The target is a RICIN domain-containing protein from an unclassified Symploca, possibly just one domain of it.

Target sequence: MSKAIGYNPDFNDYVHIWNLDPPNPHAGYQGHLWILVKQEDGTYLIETYDKDFAYKEHLYLEAPAKPGNAGYPRLKRRSESELQSWVLLPVSSDPDTYAIRPKSFPEYALGLLDYNCINGAHVVAHNSWGKPKLQHYWQLVEPPTSVV

Starting minibinder: QYFYIRPSFQAFLRAARRAGSARGMLRAVIDYLEEMEDDDDVDPESAARQARRWWRAVKAELAGGGLNEEDAEALEEAEEELEEFLRRLRRRRR

Predicted structure:
């Protein structure tokens, strides 16, 4: 069963691993599509495909300001915050596979604590000490044409 | 361009399952253990928990398809390698 980073397009919500099929039944809706928007400095915004229910705007993944050992990124409206900027680090042996580092915290990477992939598991900004591991590697996969 | 952002280890397990090879999945476990051993910054107890969790996921995938004698032997070999990895990791950090 394929899983991906999923969200409800709600301002200030967390992001979680969830099955692509079926989506999260408790949320009434589950988005899994993202747009990676390259910025002039080579970093990326990680933008939701779905627009939030209240503002009718795309939301942006934002790193926690004080992540500790593992912080919880949230969906926010676009702002000037550097916390919305992410670095994609290619894994040289795998096509379309990256570690995803918050620009503001270069020793951190998006990951799953202890490879926890159950539905609803948080995707965290995890202190990888600058050395991402398999639990911090993400594959960018184009959806089937029928989904878009 | 739109993307799903999927955990890479799940994509690797899916690819190994598509190849129809229990040995391919065990090779992934062995490669993971070797990668963990080479990382001097890894806390040994955290690494052991991560390896055990990953290994349990692989075992569940193999068992879901039924085990022949070859796969059962390969599974025992991989478990012996996991135990040896954990002993070496703890010695280095002790």
């Amino acid at each position: 069963m394929s899983k991906a980073i999923g969200y409800n397009p709600d301002f200030n919500d967390y992001v979680h691993i969830w099955n692509l099929d079926p989506p999260n039944p408790h949320a009434g809706y589950q988005g899994h599509l993202w747009i990676l928007v390259k910025q002039e400095d080579g970093t990326y915004l990680i933008e939701t495909y779905d627009k939030d229910f209240a503002y009718k705007e795309h939301l942006y993944l934002e790193a926690p300001a004080k992540p500790g050992n593992a912080g919880y990124p949230r969906l926010k409206r676009r702002s000037e915050s550097e916390l919305q900027s992410w670095v994609l680090l290619p894994v040289s042996s795998d096509p379309d596979t990256y570690a995803i580092r918050p620009k503001s915290f270069p020793e951190y990477a998006l990951g799953l604590l202890d490879y926890n992939c159950i539905n609803g598991a948080h995707v965290v900004a995890h202190n990888s000490w600058g050395k991402p591991k398999l639990q911090h590697y993400w594959q960018l996969v184009e959806p089937p044409t029928s989904v878009v | 361009q739109y993307f799903y952002i999927r955990p890479s280890f799940q994509a690797f397990l899916r690819a190994a399952r598509r190849a129809g090879s229990a040995r391919g999945m065990l090779r992934a476990v062995i490669d993971y253990l070797e990668e963990m051993e080479d990382d001097d910054d890894v806390d040994p107890e955290s690494a052991a928990r991560q390896a055990r969790r990953w290994w349990r996921a692989v075992k569940a995938e193999l068992a879901g398809g039924g085990l022949n004698e070859e796969d059962a032997e390969a599974l025992e070999e991989a478990e012996e390698e996991l135990e040896e990895f954990l002993r070496r990791l703890r010695r280095r950090r002790r």

Every structure and binding verdict here is computed, not measured.

Round 1 makes the swaps Q1M and Y4V, which are predicted to reduce affinity for the target. In the starting binder, Gln1 hydrogen-bonds to target Glu142. Tyr4, on the binder's strand, pairs its backbone with target Val141 and rests against Leu20, His32, Leu33 and Pro143. Valine probably cannot cover that patch as an aromatic ring does, but the variant cannot be placed reliably, and either swap could be responsible. The start remains the running best.

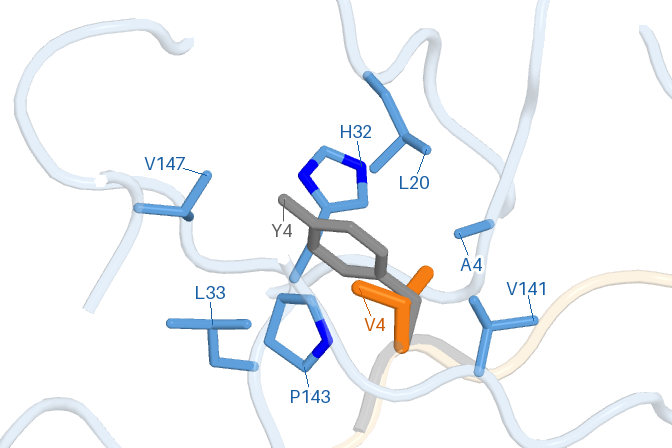
Y4V beside target Leu20, His32, Leu33 and Pro143, with the old side chain gray, the new one orange and target residues blue. Throughout, dashed lines are the polar contacts of just the one model drawn; the discussion ignores those that don't recur across predictions.

Round 2 introduces S8G and A57Q, and the predicted verdict is essentially no change. Binder Ser8, in the first helix, makes a backbone hydrogen bond with target Tyr137 and nestles against Tyr137 and Trp138. Glycine gives up the packing but keeps the bond, which suggests the backbone matters more here. Binder position 57, in the third helix, has no lasting target contact either way. Neither swap is kept.

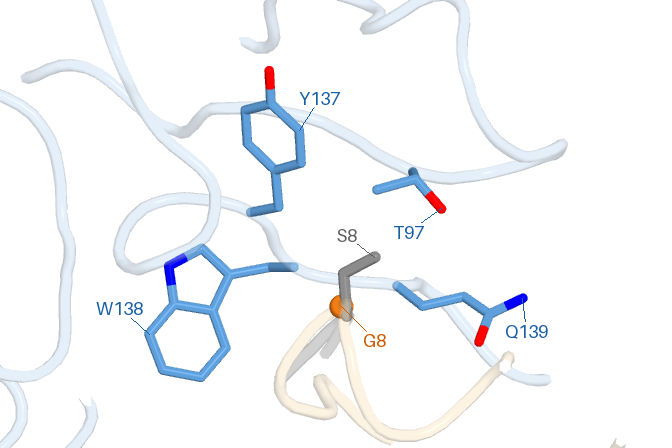
S8G with target Tyr137, Trp138 and Gln139.

Looking at F3E and F9I in round 3, the computed binding verdict is unfavorable. Binder Phe3 pairs its backbone with target Trp34 and lies against Leu36, Leu140 and Glu142, while Phe9 in the binder's first helix meets target Cys117. Glutamate would put a negative charge beside leucines and another acid, a plausible mismatch. With no trustworthy model of this complex, that remains an inference. Both swaps are dropped.

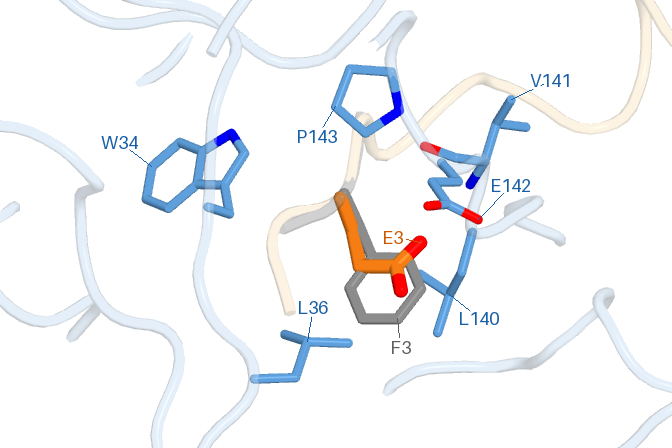
F3E with target Trp34, Leu36, Leu140 and Glu142.

In round 4, the I5V and D39E swaps are expected to lower affinity. Binder Ile5 pairs backbone to backbone with the target's own Ile5 and tucks among that residue, Trp34, Trp138 and Leu140. Binder Asp39, in a loop, sits against target Lys133. Valine may underfill the hydrophobic site, although the variant's placement is too uncertain to confirm this or to clear D39E. The start is still the running best.

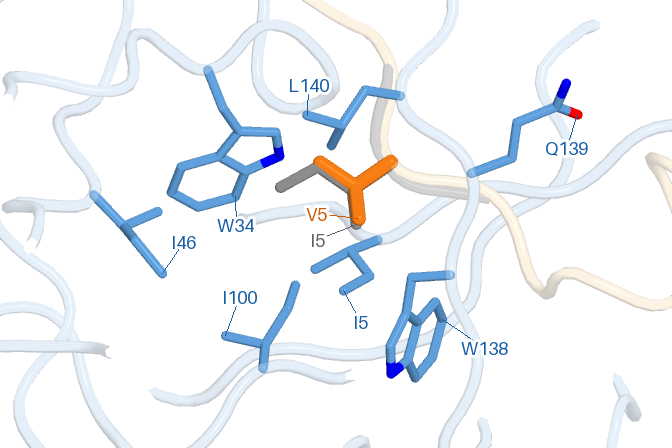
I5V among target Ile5, Trp34, Trp138 and Leu140.

If Y2A and A47L go in, as they do in round 5, the prediction is improved binding. Tyr2 on the binder's strand contacts target Ile35, Tyr49, Pro143 and Val148, whereas alanine meets Leu33 and Tyr49. Binder position 47, in the third helix, makes no steady contact before or after. The binder shifts, bringing its Gln10 onto target Leu134 and its Phe12 onto target Lys3 and Cys117. A smaller residue at position 2 may let the first helix settle closer, but Leu47 could also act indirectly. Both swaps join the running best.

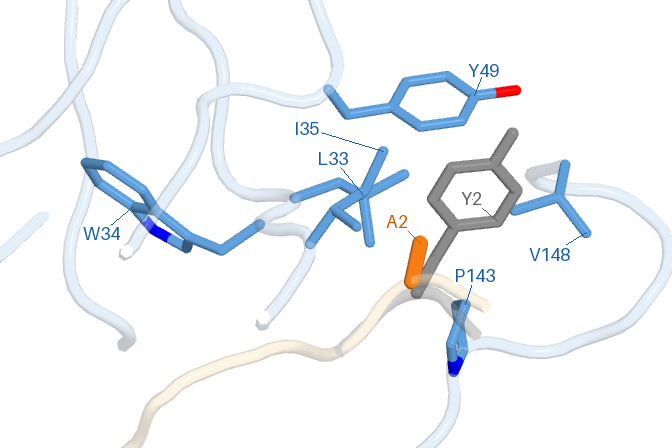
Y2A with target Leu33, Ile35, Tyr49 and Pro143.

Round 6's swaps, F3R and D41R, are predicted to weaken binding. Binder Arg3 keeps the backbone bond to target Trp34, but of the phenylalanine's partners, target Leu36, Leu140, Val141 and Glu142, it retains only Leu140. Binder loop position 41 stays unengaged. The binder also loses its Phe12 contacts and a salt bridge from its Arg53 to target Asp94. A flexible, charged side chain seems a poor substitute for a ring on this largely nonpolar patch. The pair is discarded.

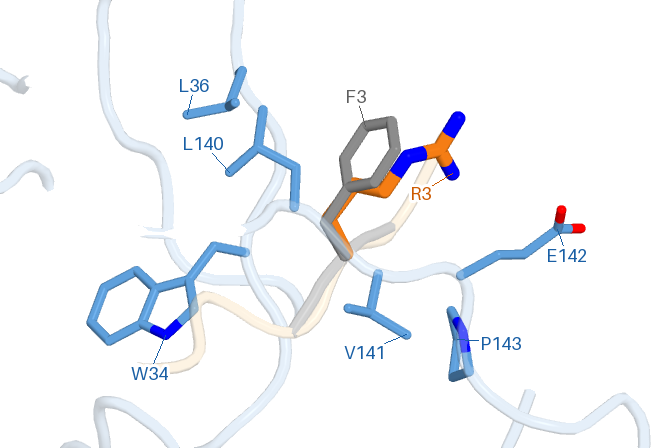
F3R with target Leu36, Leu140, Val141 and Glu142.

For round 7's F3S, A11V, R14L and A15R, the modelled verdict is unfavorable. Binder Ser3 holds only the backbone bond to target Trp34. In the binder's first helix, Ala11 contacts target Leu134, Ala15 contacts target Tyr115, and Arg14 touches both while hydrogen-bonding to Tyr115. None of their replacements engages the target. The binder moves, with its Tyr4 gaining target Pro144 and its Phe12 leaving target Lys3. Strand and helix both lose contact, so the blame cannot be divided, and nothing is kept.

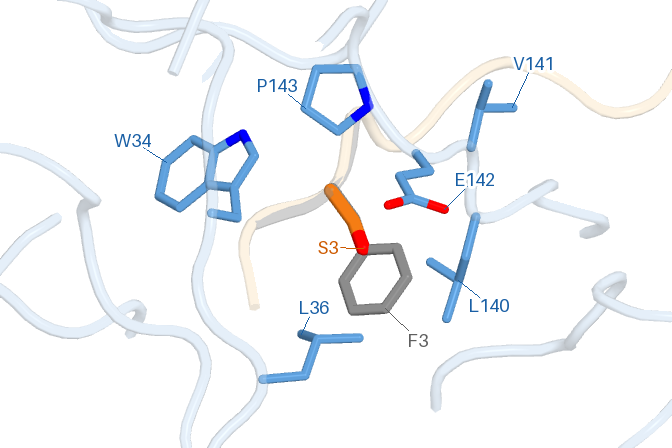
F3S with target Trp34, Leu36 and Leu140.

Round 8 combines A2R, P7N, Q10S and R53E, which sharply reduce predicted affinity. Pro7, ending the binder's strand, sits against target Ile17, Leu112 and Trp138. Asparagine keeps Trp138 but trades the aliphatic partners for hydrogen bonds to target Lys3, Tyr115, Leu134 and Tyr137. Binder Arg2 adds bonds to the backbone of target Val147 and Val148. Meanwhile, binder Ser10 lets go of target Leu134, and the charge reversal at binder position 53 removes salt bridges to target Asp94 and Asp96.

The binder also shifts and loses the backbone bond between its Ser8 and target Tyr137. Apparently the new hydrogen bonds do not repay those losses, perhaps because polar groups must shed water to form them. The running best stands.

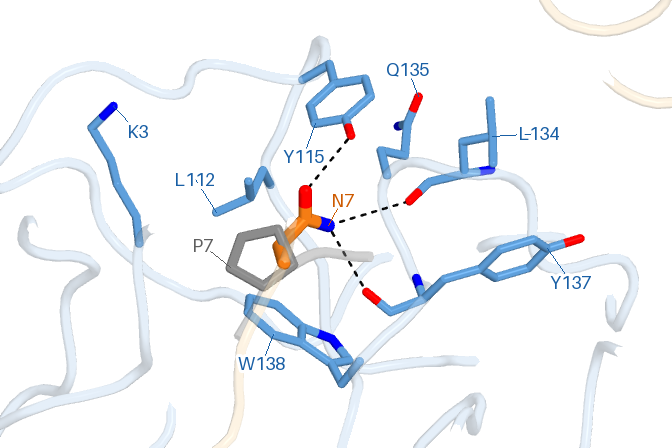
P7N with target Lys3, Leu112, Tyr115 and Trp138.

When round 9 introduces F3R and S8G, the computed result is impaired binding. This time binder Arg3 forms a salt bridge with target Glu142 and stays against Leu140 and Val141, though Leu36 is again lost. Binder Gly8 keeps only its backbone bond to target Tyr137. The pose changes, and binder Gln10, Ala11 and Phe12 each lose contact. Since S8G is tolerated in round 2, F3R is the likelier culprit, salt bridge or not. Neither is carried forward.

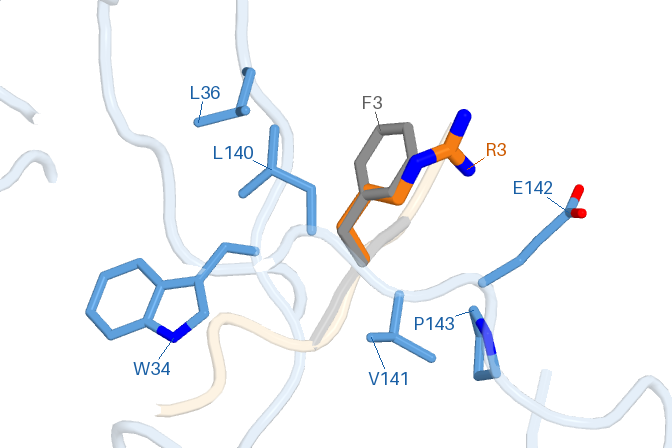
F3R beside target Leu36, Leu140 and Glu142.

Looking at R6Y, D41R, Q50N and R53N in round 10, the predicted verdict is favorable. On the binder's strand, Arg6 hydrogen-bonds to target Ser2 and contacts Ala4 and Val141. Tyrosine spreads across target Ser2, Lys3, Ala4, Leu20 and Val141 while preserving the backbone bond to Gln139. Previously idle binder positions also engage: Arg41 lies against target Trp129, and Asn50 bonds to the backbone of target Asp114 and touches Tyr115 and Asn116. Binder Asn53 gives up the arginine's salt bridges and only grazes target Cys117 and Ile118.

The binder repositions, setting its Phe9 against target Leu112, Tyr115 and Cys117 while its Gln10, Ala11 and Phe12 lose contacts. Broader coverage plausibly outweighs the lost charge pairs, though no single swap can claim the gain. All four enter the running best.

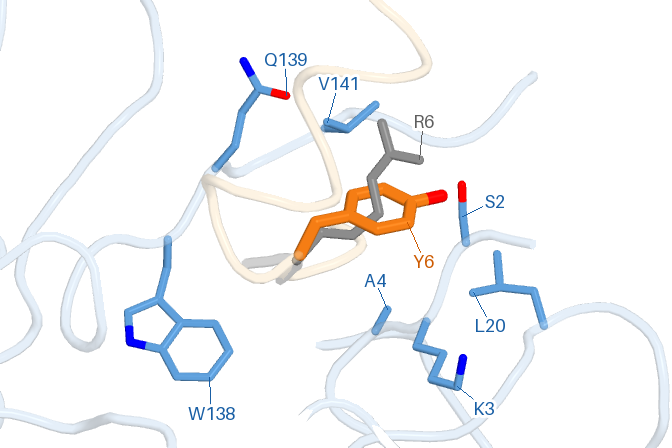
R6Y with target Ser2, Lys3, Ala4, Leu20 and Val141.

Round 11 applies F3R and S8G to this new background, and they are predicted to reduce affinity greatly. Both backbone bonds survive, but binder Arg3 touches target Leu140 and Val141 without Leu36 or Glu142, and binder Gly8 no longer leans on target Tyr137. Binder Phe9 also comes away from target Leu112 and Tyr115. A new hydrogen bond from binder Arg14 to target Gln139 evidently does not compensate. Backbone pairing alone seems insufficient, and the swaps are rejected.

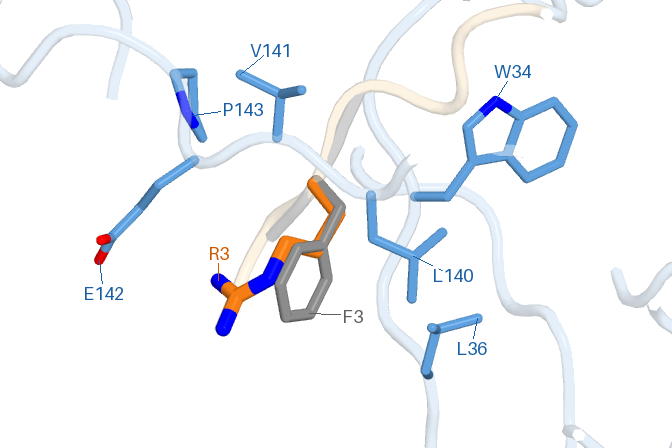
F3R alongside target Trp34, Leu36, Leu140 and Val141.

With I5K and N50L introduced in round 12, the expected result is severely impaired binding. Lysine would put a charge where binder Ile5 sits among target Ile5, Trp34, Trp138 and Leu140, and burying an unpaired charge is usually costly. Leucine's side chain cannot supply the hydrogen bond that binder Asn50 makes to target Asp114. Either could hurt, and no dependable placement emerges to distinguish them. The running best is unchanged.

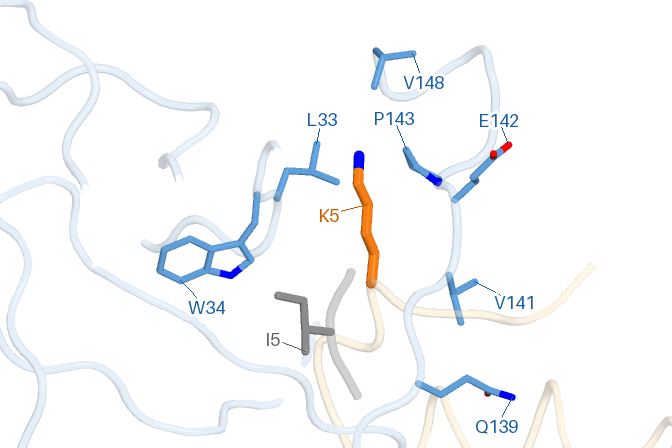
I5K, laid onto the earlier design's pose, with target Leu33, Trp34, Gln139 and Val141.

For A2P and Y6I in round 13, the computed verdict is strongly unfavorable. Binder Pro2 actually touches more than alanine does, adding target Leu33, Ile35 and Val148 to Tyr49. Binder Ile6 keeps the backbone bond to target Gln139 and the contact with Val141, but abandons Ser2, Lys3, Ala4 and Leu20. Binder Phe9 loses target Tyr115 and Leu134 too. The missing ring is a reasonable explanation, though proline may also strain the strand. Both are dropped.

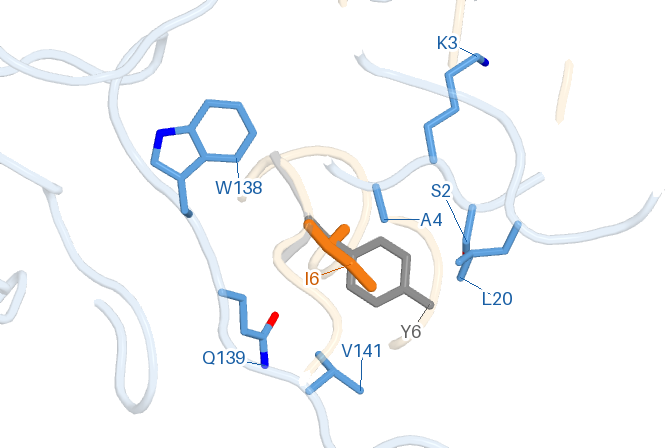
Y6I with target Lys3, Ala4, Leu20 and Val141.

Round 14's Y32E and D40R swaps cause a large fall in predicted affinity. Binder position 32, in the second helix, contacts target Leu134 as either residue, and binder loop position 40 loses only a glancing contact with target Lys133. The clearer losses are elsewhere: binder Phe9 and Asp39 no longer rest on target Tyr115, and binder Glu35 leaves target Leu134. The altered charges may disturb how this face of the binder sits. Neither swap is retained.

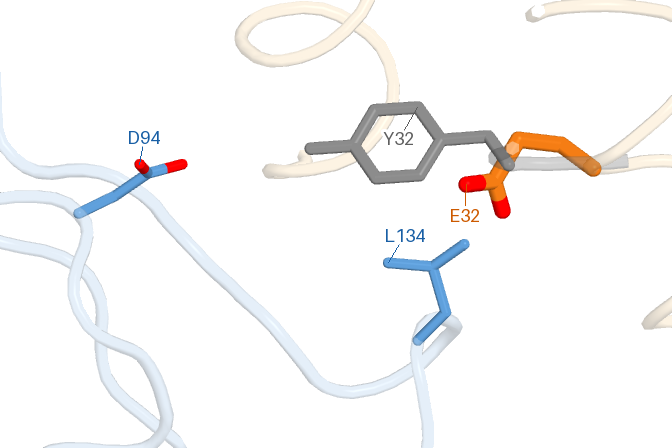
Y32E with target Asp94 and Leu134.

If Y6H and E35S are introduced, as in round 15, modelled binding is much worse. Binder His6 hydrogen-bonds to the backbone of target Lys3 and keeps Gln139 and Val141, but lacks tyrosine's spread over Ser2, Ala4 and Leu20. Ser35, in the binder's second helix, no longer reaches target Leu134. Binder Trp54 picks up target Tyr115 and Leu134, while binder Phe9, Met36 and Asp39 lose contacts there. As in round 13, reduced coverage at position 6 is a suspect, though again not isolated. The running best stays.

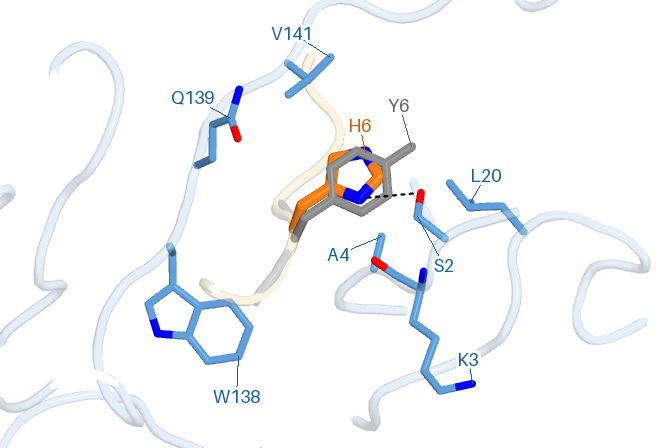
Y6H with target Ser2, Lys3, Leu20 and Gln139.

Looking at L13I and Y32I in round 16, the predicted verdict is favorable. Binder position 13, in the first helix, has no steady target contact as either residue, and binder Ile32 only brushes target Leu134, where tyrosine rested more fully. Binder Phe12 gains a contact with target Asp94. These contacts do not really explain the gain, which might come from packing within the binder. Both swaps are kept.

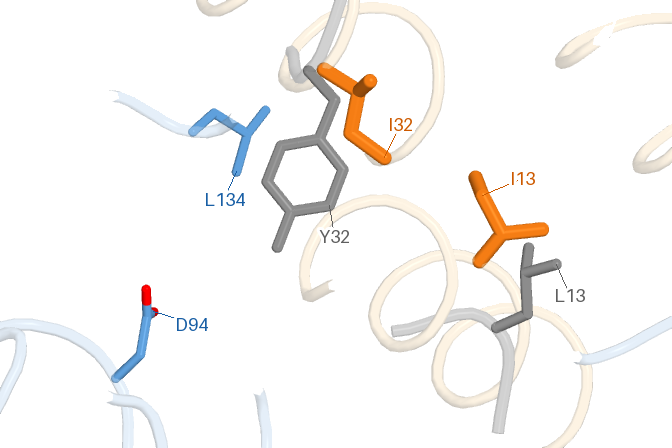
Y32I and L13I with target Asp94 and Leu134.

That makes the round 16 design the best overall. It carries Y2A, R6Y, L13I, Y32I, D41R, A47L, Q50N and R53N, and is predicted to bind far better than the start.

Final sequence: QAFYIYPSFQAFIRAARRAGSARGMLRAVIDILEEMEDDDRVDPESLARNARNWWRAVKAELAGGGLNEEDAEALEEAEEELEEFLRRLRRRRR

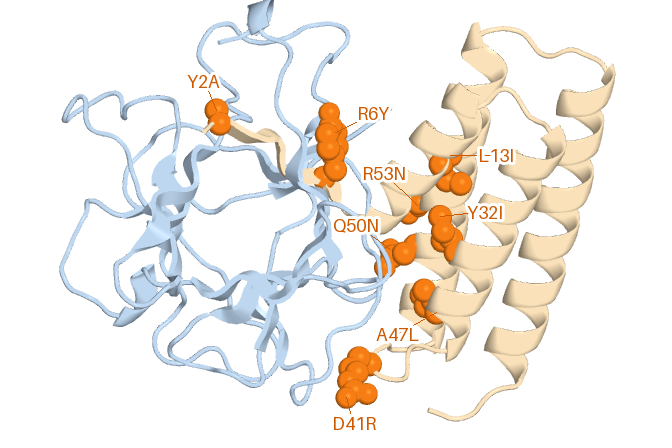
The whole final complex, with the target pale blue, the binder pale orange and side chains that differ from the start as orange spheres.

What the predictions favor against this target is a binder segment, positions 3 to 8, whose backbone pairs with target Trp34, Val141, Ile5, Gln139 and Tyr137 and whose side chains cover the nonpolar surface alongside. On the binder, that means aromatic Phe3 and Tyr4, hydrophobic Ile5, a broad Tyr6 and compact Pro7, with room for a small residue at position 2. The predictions also favor a second patch around target Asp114, Tyr115, Cys117 and Trp129, served by the binder's Phe9 ring, hydrogen-bonding Asp39 and Asn50, and the long Arg41.

They disfavor designs with charged or small polar residues at binder position 3, valine at 4 or 5, lysine at 5, isoleucine or histidine at 6, or glutamate at 32. Every swap is tested in company, so these preferences are inferred, with the case for Phe3 the most consistent. Across these models, an added hydrogen bond or salt bridge is a poor trade for close packing along the strand.